Student: The target is a DUF4286 family protein from Bacteroidota, with this sequence: MEVKESTANEMLYNVTVSIEPSLEPDWLLWMQTIHIPEVLKTQCFSRCVLSKVNGNEPNECTYSILYWAKDQVALNHYFNTYAEELQQQHKLRYDGNFVAFRTTMDLINTILA

The starting design is an antibody Fv: VH: QVQLQESGAELVRPGASVKLSCKASGYIFRSYRMNWVKQRPGQGLEWIGNINPFFGGTNYNQKFKDKATLTVDKSSNTAYIQLSSPTSEDSAVYYCTRMDIGDNYWGQGTTLTVSA VL: DIQLTQSPALMSASPGEKVTMTCSASSSVLVLYWYQQKPRSSPKPWIYLDSNLSSGVPARFSGSGSGTSYSLTISSMEAEDAATYYCQQFINYDVTFGGGTKLELK

Predicted complex (target, then binder):
């Protein structure tokens, strides 16, 4: 395995969302076509990876939405300027039908095969 | 009950800047981008761009980037399109439309005529 | 940039005929919308999310397709169906319309 220099100071922002199963198709489409693009249009993040979490619970619809910020300054700018309203827009649409858990992480390294 | 009310028809001379409006009601204005669409007589629909009403961020079709400027007034739930240096090629009907993954809503259109 | 190509650009049908028109995308899209437009009128939402009929659209209309290939079908043409039909997509807030299919009553 070859170790390569990572982009210094990158931060990761992960949102884990569990959505009511009956709303999953609507939510997934809205996330891909509207909400994630809005988050990226803030220019605080360079990339997003949306993944379905494979869990042990039957009928659980849980997703990871992972964003890359170039540094802590960009991430702080997102939280200070955009996050509250964008989270409110998600809540206005899906309130009562989801739970969300948010984690920020320092990117240590990206190691390629 | 979503309603988009566009401003009335405009007749302008070439080069005289013009600003068209779209007043929204029946929904939470800040939560949906407002789109603008151009249609020349007998021709198809061309997307001009959209604007985020809360943050003010815009996306433009590259064809219109130097022609159109999109703005909003959050206090009046009104979106605007300003056309710089109009020519006869800008004579068209201009629609505002709120697009979402479900129902899309359209204004009635504003006819702009740029007379020589 | 996704391009939508509608075929045919112009077609005619007699009352009772089955009508099918197509919308082809230059690359995969997630969802597709259709509009009906008559002269001197704004476009009316007709089919959303590939196959769902907008409110008030007659059951003789249907939409189908996925990925790069979509179609609108009228099972039995009626005179009121004469109009221009546009397809539309958006992805990452880039909106594209097809060029339209004009459907005339024969």
């Amino acid at each position: 395995m070859e170790v390569k220099e990572s982009t210094a100071n990158e931060m990761l922002y992960n949102v884990t969302v569990s959505i009511e199963p009956s709303l999953e198709p609507d939510w997934l489409l809205w996330m891909q076509t509207i909400h994630i693009p809005e988050v990226l249009k803030t220019q605080c993040f360079s990339r997003c990876v949306l993944s379905k979490v494979n869990g042990n619970e039957p009928n659980e619809c849980t997703y990871s939405i992972l964003y890359w910020a170039k540094d802590q300054v960009a991430l702080n700018h997102y939280f200070n300027t955009y996050a509250e309203e964008l989270q409110q827009q998600h809540k206005l649409r899906y309130d009562g039908n989801f739970v969300a858990f948010r984690t920020t992480m320092d990117l240590i390294n990206t190691i390629l095969a | 009950q979503v309603q988009l009310q566009e401003s009335g028809a405009e007749l302008v001379r070439p080069g005289a800047s013009v600003k068209l409006s779209c007043k929204a009601s029946g929904y939470i204005f800040r939560s949906y981008r407002m789109n603008w669409v151009k249609q020349r007589p007998g021709q198809g629909l061309e997307w001009i761009g959209n604007i985020n009403p809360f943050f003010g961020g815009t996306n433009y079709n590259q064809k219109f980037k130097d022609k159109a400027t999109l703005t909003v007034d959050k206090s009046s739930n009104t979106a605007y399109i300003q056309l710089s240096s109009p020519t006869s090629e800008d004579s068209a009907v201009y629609y505002c439309t709120r697009m979402d993954i479900g129902d899309n809503y359209w204004g009635q259109g504003t006819t702009l005529t740029v007379s020589a | 940039d996704i391009q939508l190509t509608q075929s045919p650009a112009l077609m005619s049908a007699s009352p009772g005929e089955k009508v099918t028109m197509t919308c082809s995308a230059s690359s995969s899209v997630l969802v597709l919308y259709w509009y009906q437009q008559k002269p001197r009128s704004s476009p009316k939402p007709w089919i959303y999310l590939d196959s769902n009929l907008s409110s008030g659209v007659p059951a003789r209309f249907s939409g189908s397709g996925s990925g790069t290939s979509y179609s609108l079908t009228i099972s039995s043409m009626e005179a009121e169906d004469a109009a221009t039909y546009y397809c539309q997509q958006f992805i990452n807030y880039d909106v594209t319309f097809g060029g339209g299919t004009k459907l005339e009553l024969k």

How does it sit on the target?

Tutor: It lies against a helical surface. Every structure and binding outcome here is computed, not measured. Numbering runs sequentially along each chain.

Heavy-chain Ile101 and light-chain Leu30, Val31, Leu49 and Phe90 cover a largely hydrophobic patch around target Leu29, Trp30, Thr33 and Ile34. Heavy-chain Phe54 and Phe55 rest against the helix carrying target Glu85. Heavy-chain Arg30, Arg33 and Asp100 form salt bridges with target Glu85, Glu38 and Arg93, respectively.

Student: What happens in the first round, with heavy-chain Ser31Asp?

Tutor: It is predicted to impair binding. The serine only grazes target Gln89 and Leu92, while aspartate puts a negative charge near target Glu85. Repulsion probably contributes, though the extra size may also matter.

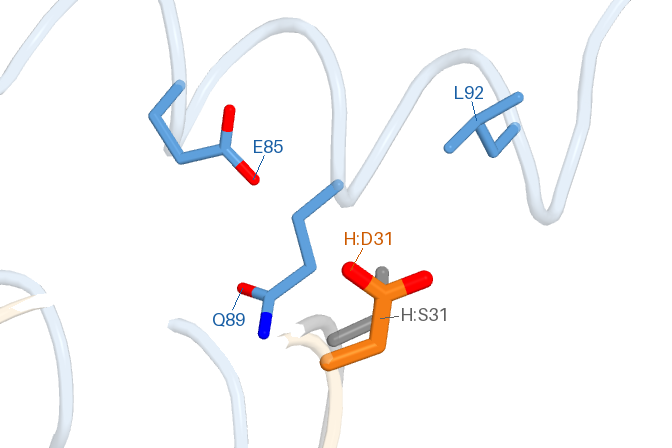
Heavy-chain Ser31Asp, with the old side chain in gray, the new one in orange, and target Glu85, Gln89 and Leu92 in blue. Throughout, dashed lines are the polar contacts of just the one model drawn; only those that persist from model to model count as bonds in the text.

Student: What about heavy-chain Tyr32Trp?

Tutor: Predicted affinity is lower than for the starting design. Both rings make only marginal contact with target Arg93, so the contacts do not explain the difference.

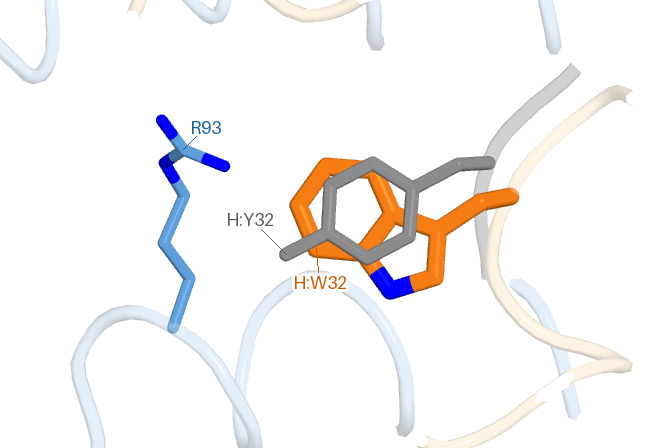
Heavy-chain Tyr32Trp beside target Arg93.

Student: How does heavy-chain Ile101Glu fare?

Tutor: It brings a large predicted loss. Isoleucine nestles against target Asp26, Leu29, Trp30 and Ile34, and with glutamate the antibody cannot be placed reliably. A carboxylate is probably costly to bury among those nonpolar side chains, especially beside an aspartate.

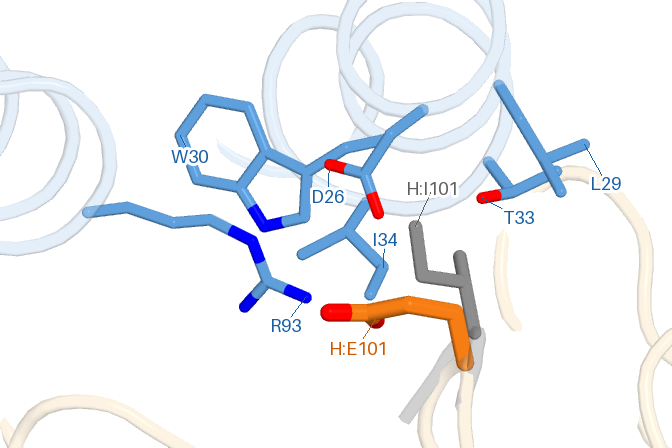
Heavy-chain Ile101Glu laid onto the earlier pose, with target Asp26, Leu29, Trp30, Thr33, Ile34 and Arg93.

Student: And heavy-chain Phe54Trp?

Tutor: This substitution is predicted to impair binding. Either ring lies against target Glu85, so the larger one finds no new partner. It may fit less comfortably, but the contacts show no clear cause.

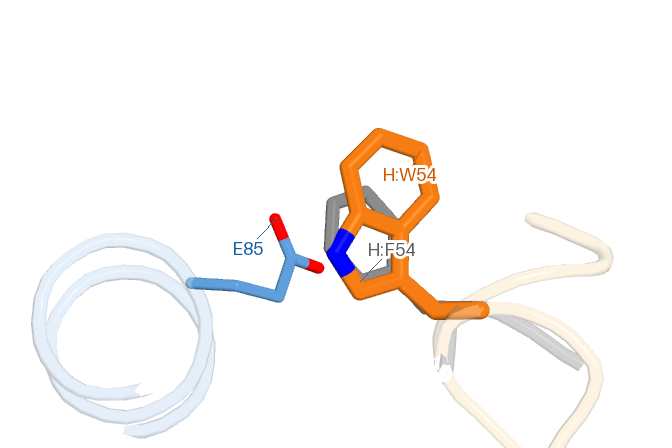
Heavy-chain Phe54Trp beside target Glu85.

Student: What does heavy-chain Asn52Asp do?

Tutor: Predicted affinity is far lower. Asparagine hydrogen-bonds to target Glu38, whereas the variant has no dependable binding arrangement. Aspartate has nearly the same shape, so the likely problem is replacing a hydrogen-bond donor with a negative charge facing another.

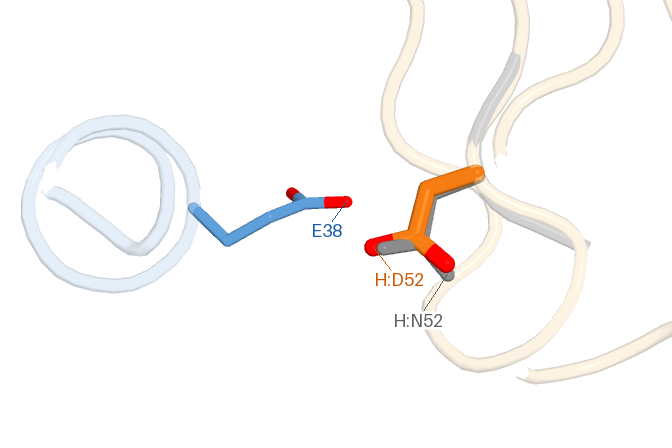
Heavy-chain Asn52Asp laid onto the earlier pose, with target Glu38.

Student: What comes of light-chain Val31Met?

Tutor: A large predicted loss. Valine sits against target Leu29, and methionine leaves the complex uncertain. Both are hydrophobic, which suggests that this spot has room for a compact side chain but not a long one.

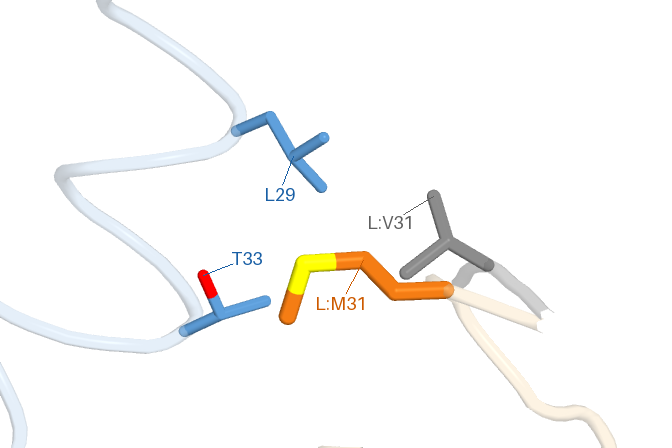
Light-chain Val31Met laid onto the earlier pose, with target Leu29 and Thr33.

Student: How about heavy-chain Phe55Val?

Tutor: It is predicted to impair binding severely. The phenyl ring touches target Tyr82, Glu85 and Leu86 together, and no convincing complex emerges with valine. Presumably valine is too small to span that surface.

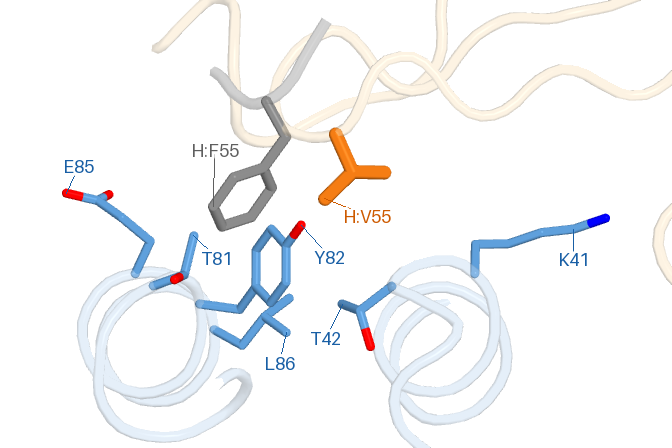
Heavy-chain Phe55Val with target Lys41, Thr42, Thr81, Tyr82, Glu85 and Leu86.

Student: What happens with light-chain Phe90Tyr?

Tutor: Predicted affinity is lower. Both rings contact target Ile34. The added hydroxyl gains no hydrogen bond to the target and may be poorly accommodated in these nonpolar surroundings.

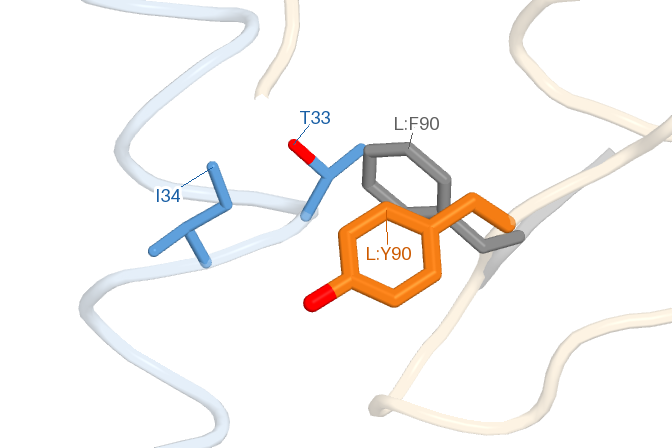
Light-chain Phe90Tyr with target Thr33 and Ile34.

Student: And heavy-chain Asn59Val?

Tutor: Predicted affinity is essentially unchanged. Valine still leans on target Lys41 but gives up asparagine's hydrogen bond to it. Meanwhile, light-chain Tyr93 picks up contact with that lysine and loses its packing and hydrogen bond with target Ile34. With no net advantage, the starting design remains the best design so far.

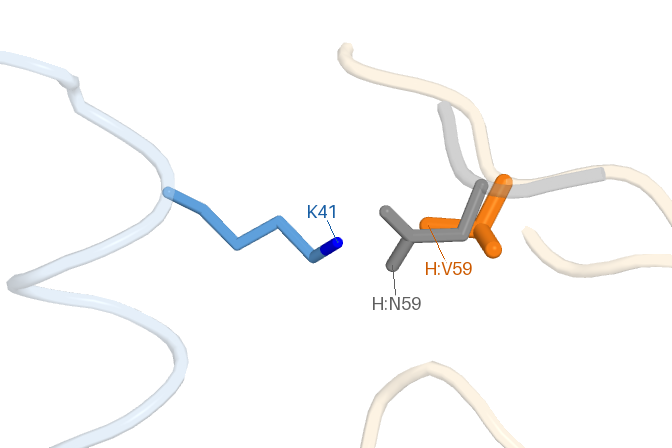
Heavy-chain Asn59Val beside target Lys41.

Student: What does light-chain Ile91Asn do?

Tutor: It is predicted to improve binding. Isoleucine has no consistent contact with the target, while asparagine rests against target Thr33. Its neighbor, light-chain Asn92, now makes a backbone-to-backbone hydrogen bond with that threonine, and both touches target Ile34 and hydrogen-bonds to its backbone. Light-chain Tyr93 gives up its contacts with target Ile34 and its hydrogen bond to target Glu38.

The benefit may therefore come from the loop settling differently against the helix. This substitution is carried forward into the best design so far.

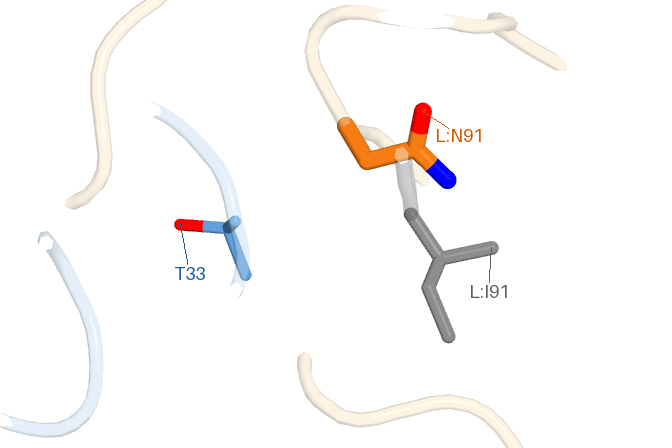
Light-chain Ile91Asn beside target Thr33.

Student: On that background, how does heavy-chain Phe55Tyr fare?

Tutor: The predicted loss is large. Tyrosine gains a hydrogen bond to target Glu38 and keeps contact with target Tyr82, but loses target Glu85 and Leu86. Light-chain Asn92 also loses its new contacts. The hydroxyl seems to shift the ring, and the added hydrogen bond apparently cannot pay for the disruption.

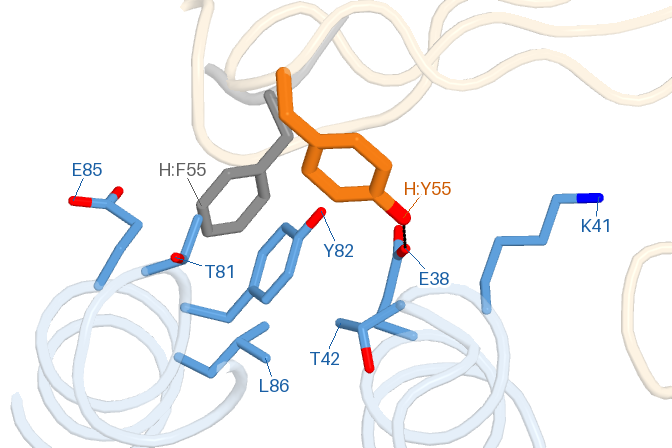
Heavy-chain Phe55Tyr with target residues including Glu38, Tyr82, Glu85 and Leu86.

Student: What about light-chain Leu30Ala?

Tutor: Predicted affinity is lower than for the best design so far. Leucine covers target Gln32 and Thr33, whereas alanine scarcely reaches target Leu29 and Thr33. Light-chain Asn92 also loses its hydrogen bond to the backbone of target Ile34. Leucine's bulk probably helps seat this side of the antibody.

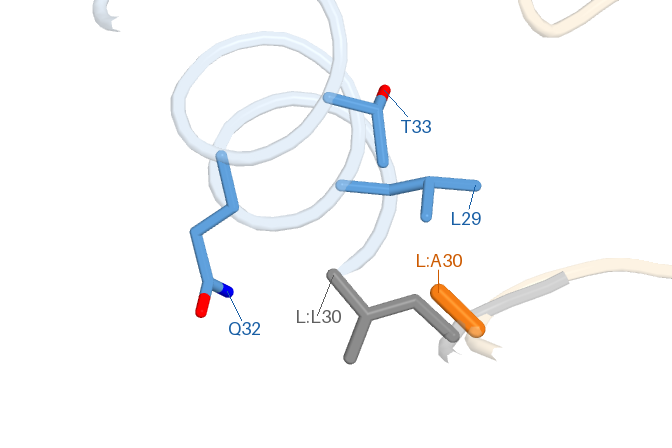
Light-chain Leu30Ala with target Leu29, Gln32 and Thr33.

Student: How does the round with heavy-chain Tyr32Gln turn out?

Tutor: It gives a predicted loss. Tyrosine's faint contact with target Arg93 disappears, and glutamine finds no stable partner. Since tryptophan also falls short, tyrosine may help shape its own loop, although the target contacts cannot establish that.

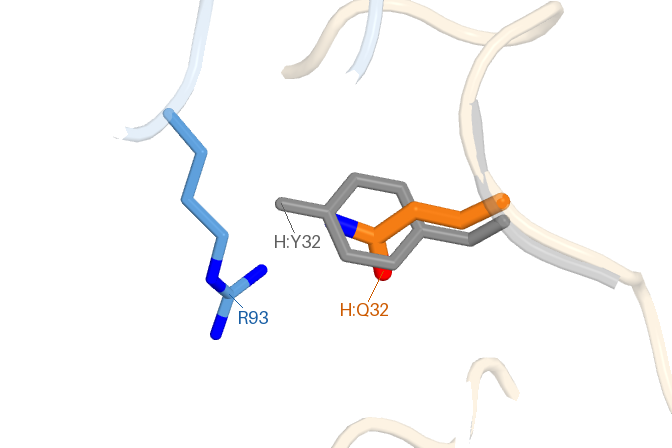
Heavy-chain Tyr32Gln with target Arg93.

Student: And heavy-chain Phe55Arg?

Tutor: Predicted affinity is far lower. Arginine could in principle pair with target Glu85, but the variant has no reliable placement. Taken with valine and tyrosine, this suggests that the surface formed by target Tyr82, Glu85 and Leu86 suits a plain nonpolar ring.

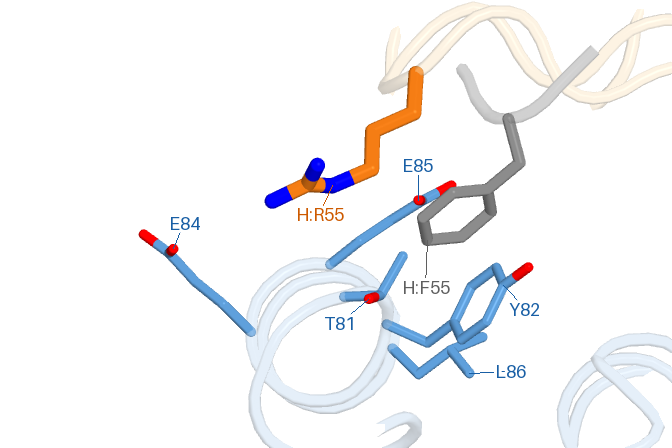
Heavy-chain Phe55Arg with target Thr81, Tyr82, Glu84, Glu85 and Leu86.

Student: What comes of heavy-chain Ser31Asn?

Tutor: It is predicted to impair binding. Serine brushes target Gln89 and Leu92, and asparagine only the former. Packing is also lost between heavy-chain Ile28 and target Leu92, and between heavy-chain Arg30 and target Glu85. As both aspartate and neutral asparagine fall behind, serine's small size may be what matters.

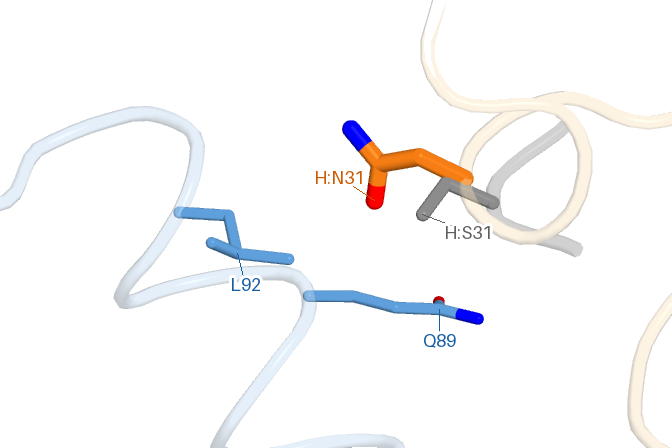
Heavy-chain Ser31Asn with target Gln89 and Leu92.

Student: What happens with heavy-chain Arg33Glu?

Tutor: There is a large predicted loss. Arginine lies against target Glu38 and forms a salt bridge with it, and reversing the charge leaves the binding mode unresolved. As at heavy-chain position 52, an acid facing this glutamate is probably repelled.

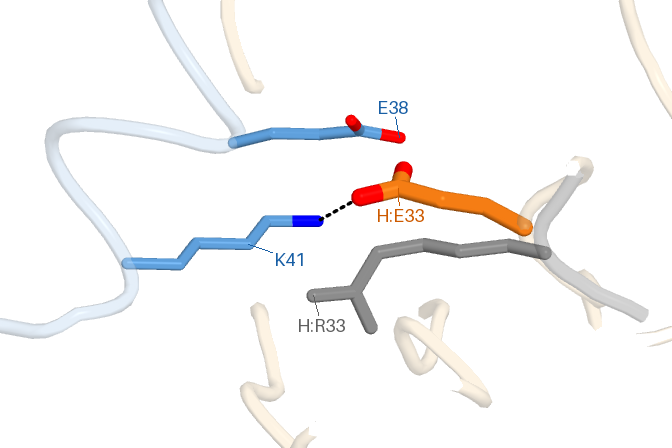
Heavy-chain Arg33Glu with target Glu38 and Lys41.

Student: How about light-chain Tyr93Leu?

Tutor: Predicted affinity is higher. In the best design so far, tyrosine contacts target Pro37 and Lys41. Leucine keeps both and adds target Glu38, while light-chain Phe90 gains contact with target Thr33. In exchange, heavy-chain Ile101 loses target Ile34, and light-chain Asn92 loses its hydrogen bonds to the target backbone.

With tyrosine's original hydrogen bonds already gone, a smaller branched side chain may simply fit the helix better. The substitution is kept alongside light-chain Ile91Asn.

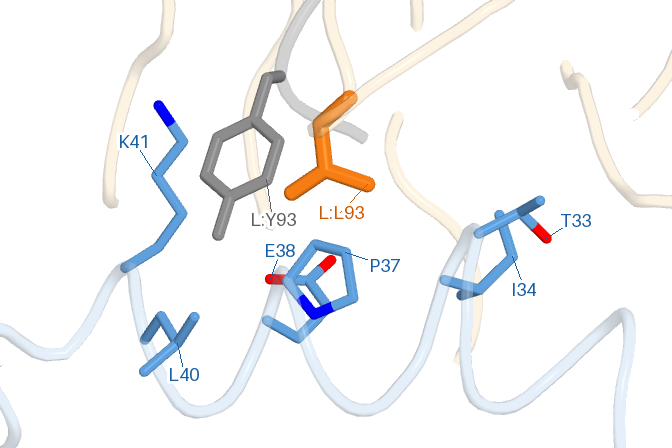
Light-chain Tyr93Leu with target Thr33, Ile34, Pro37, Glu38, Leu40 and Lys41.

Student: What does heavy-chain Phe54Lys do?

Tutor: It is predicted to impair binding greatly. Lysine lies against target Glu85 as the ring does, but forms no salt bridge. Heavy-chain Arg30 loses its backbone hydrogen bond to target Gln89, and light-chain Phe90 and Leu93 lose target Thr33 and Lys41, respectively. Given the tryptophan result, a ring of phenylalanine's size may help position the whole interface.

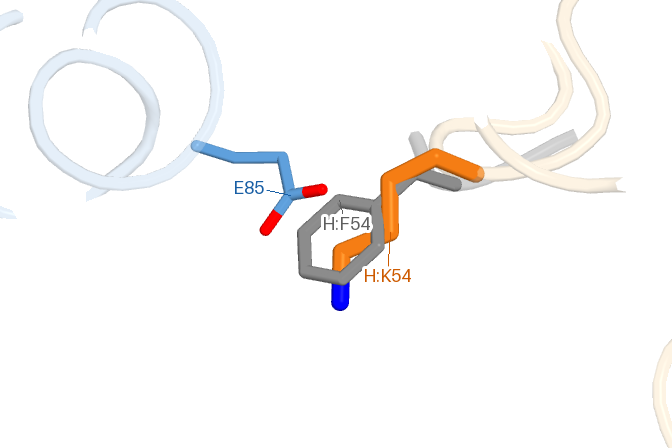
Heavy-chain Phe54Lys beside target Glu85.

Student: Which design is best overall?

Tutor: The one carrying light-chain Ile91Asn + Tyr93Leu, whose predicted affinity is far higher than the starting design's and whose interface is modelled with confidence. Its sequence is: VH: QVQLQESGAELVRPGASVKLSCKASGYIFRSYRMNWVKQRPGQGLEWIGNINPFFGGTNYNQKFKDKATLTVDKSSNTAYIQLSSPTSEDSAVYYCTRMDIGDNYWGQGTTLTVSA VL: DIQLTQSPALMSASPGEKVTMTCSASSSVLVLYWYQQKPRSSPKPWIYLDSNLSSGVPARFSGSGSGTSYSLTISSMEAEDAATYYCQQFNNLDVTFGGGTKLELK

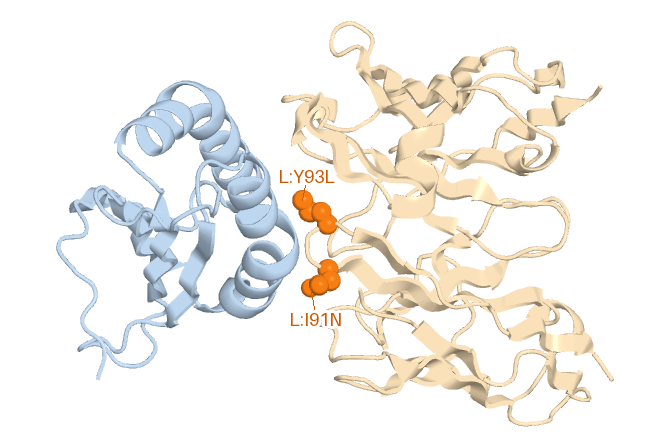
The whole final complex, with the target in pale blue, the binder in pale orange, and light-chain Asn91 and Leu93 as orange spheres.

Student: So what does this target want from a binder?

Tutor: The predictions favor closely fitted hydrophobic side chains over the stretch from target Leu29 to Ile34, supplied by heavy-chain Ile101 and light-chain Leu30, Val31, Leu49 and Phe90. Around target Glu85, they favor phenylalanine at heavy-chain positions 54 and 55.

They also favor complementary partners for the target's charges: heavy-chain Arg33 and Asn52 for target Glu38, plus the salt bridges from heavy-chain Arg30 and Asp100, which no round tests. In the light chain, leucine at 93 suits target Pro37, Glu38 and Lys41 once asparagine occupies 91. That asparagine may act through loop shape, since it is not among the final design's steady contacts.

The changes to avoid, by these predictions, are acids facing target Glu38 or the hydrophobic patch, added hydroxyls or charges at the contacting phenylalanine positions, and resizing side chains that already fit. Even heavy-chain Ser31 and Tyr32, which hardly reach the target, are favored over the replacements tried.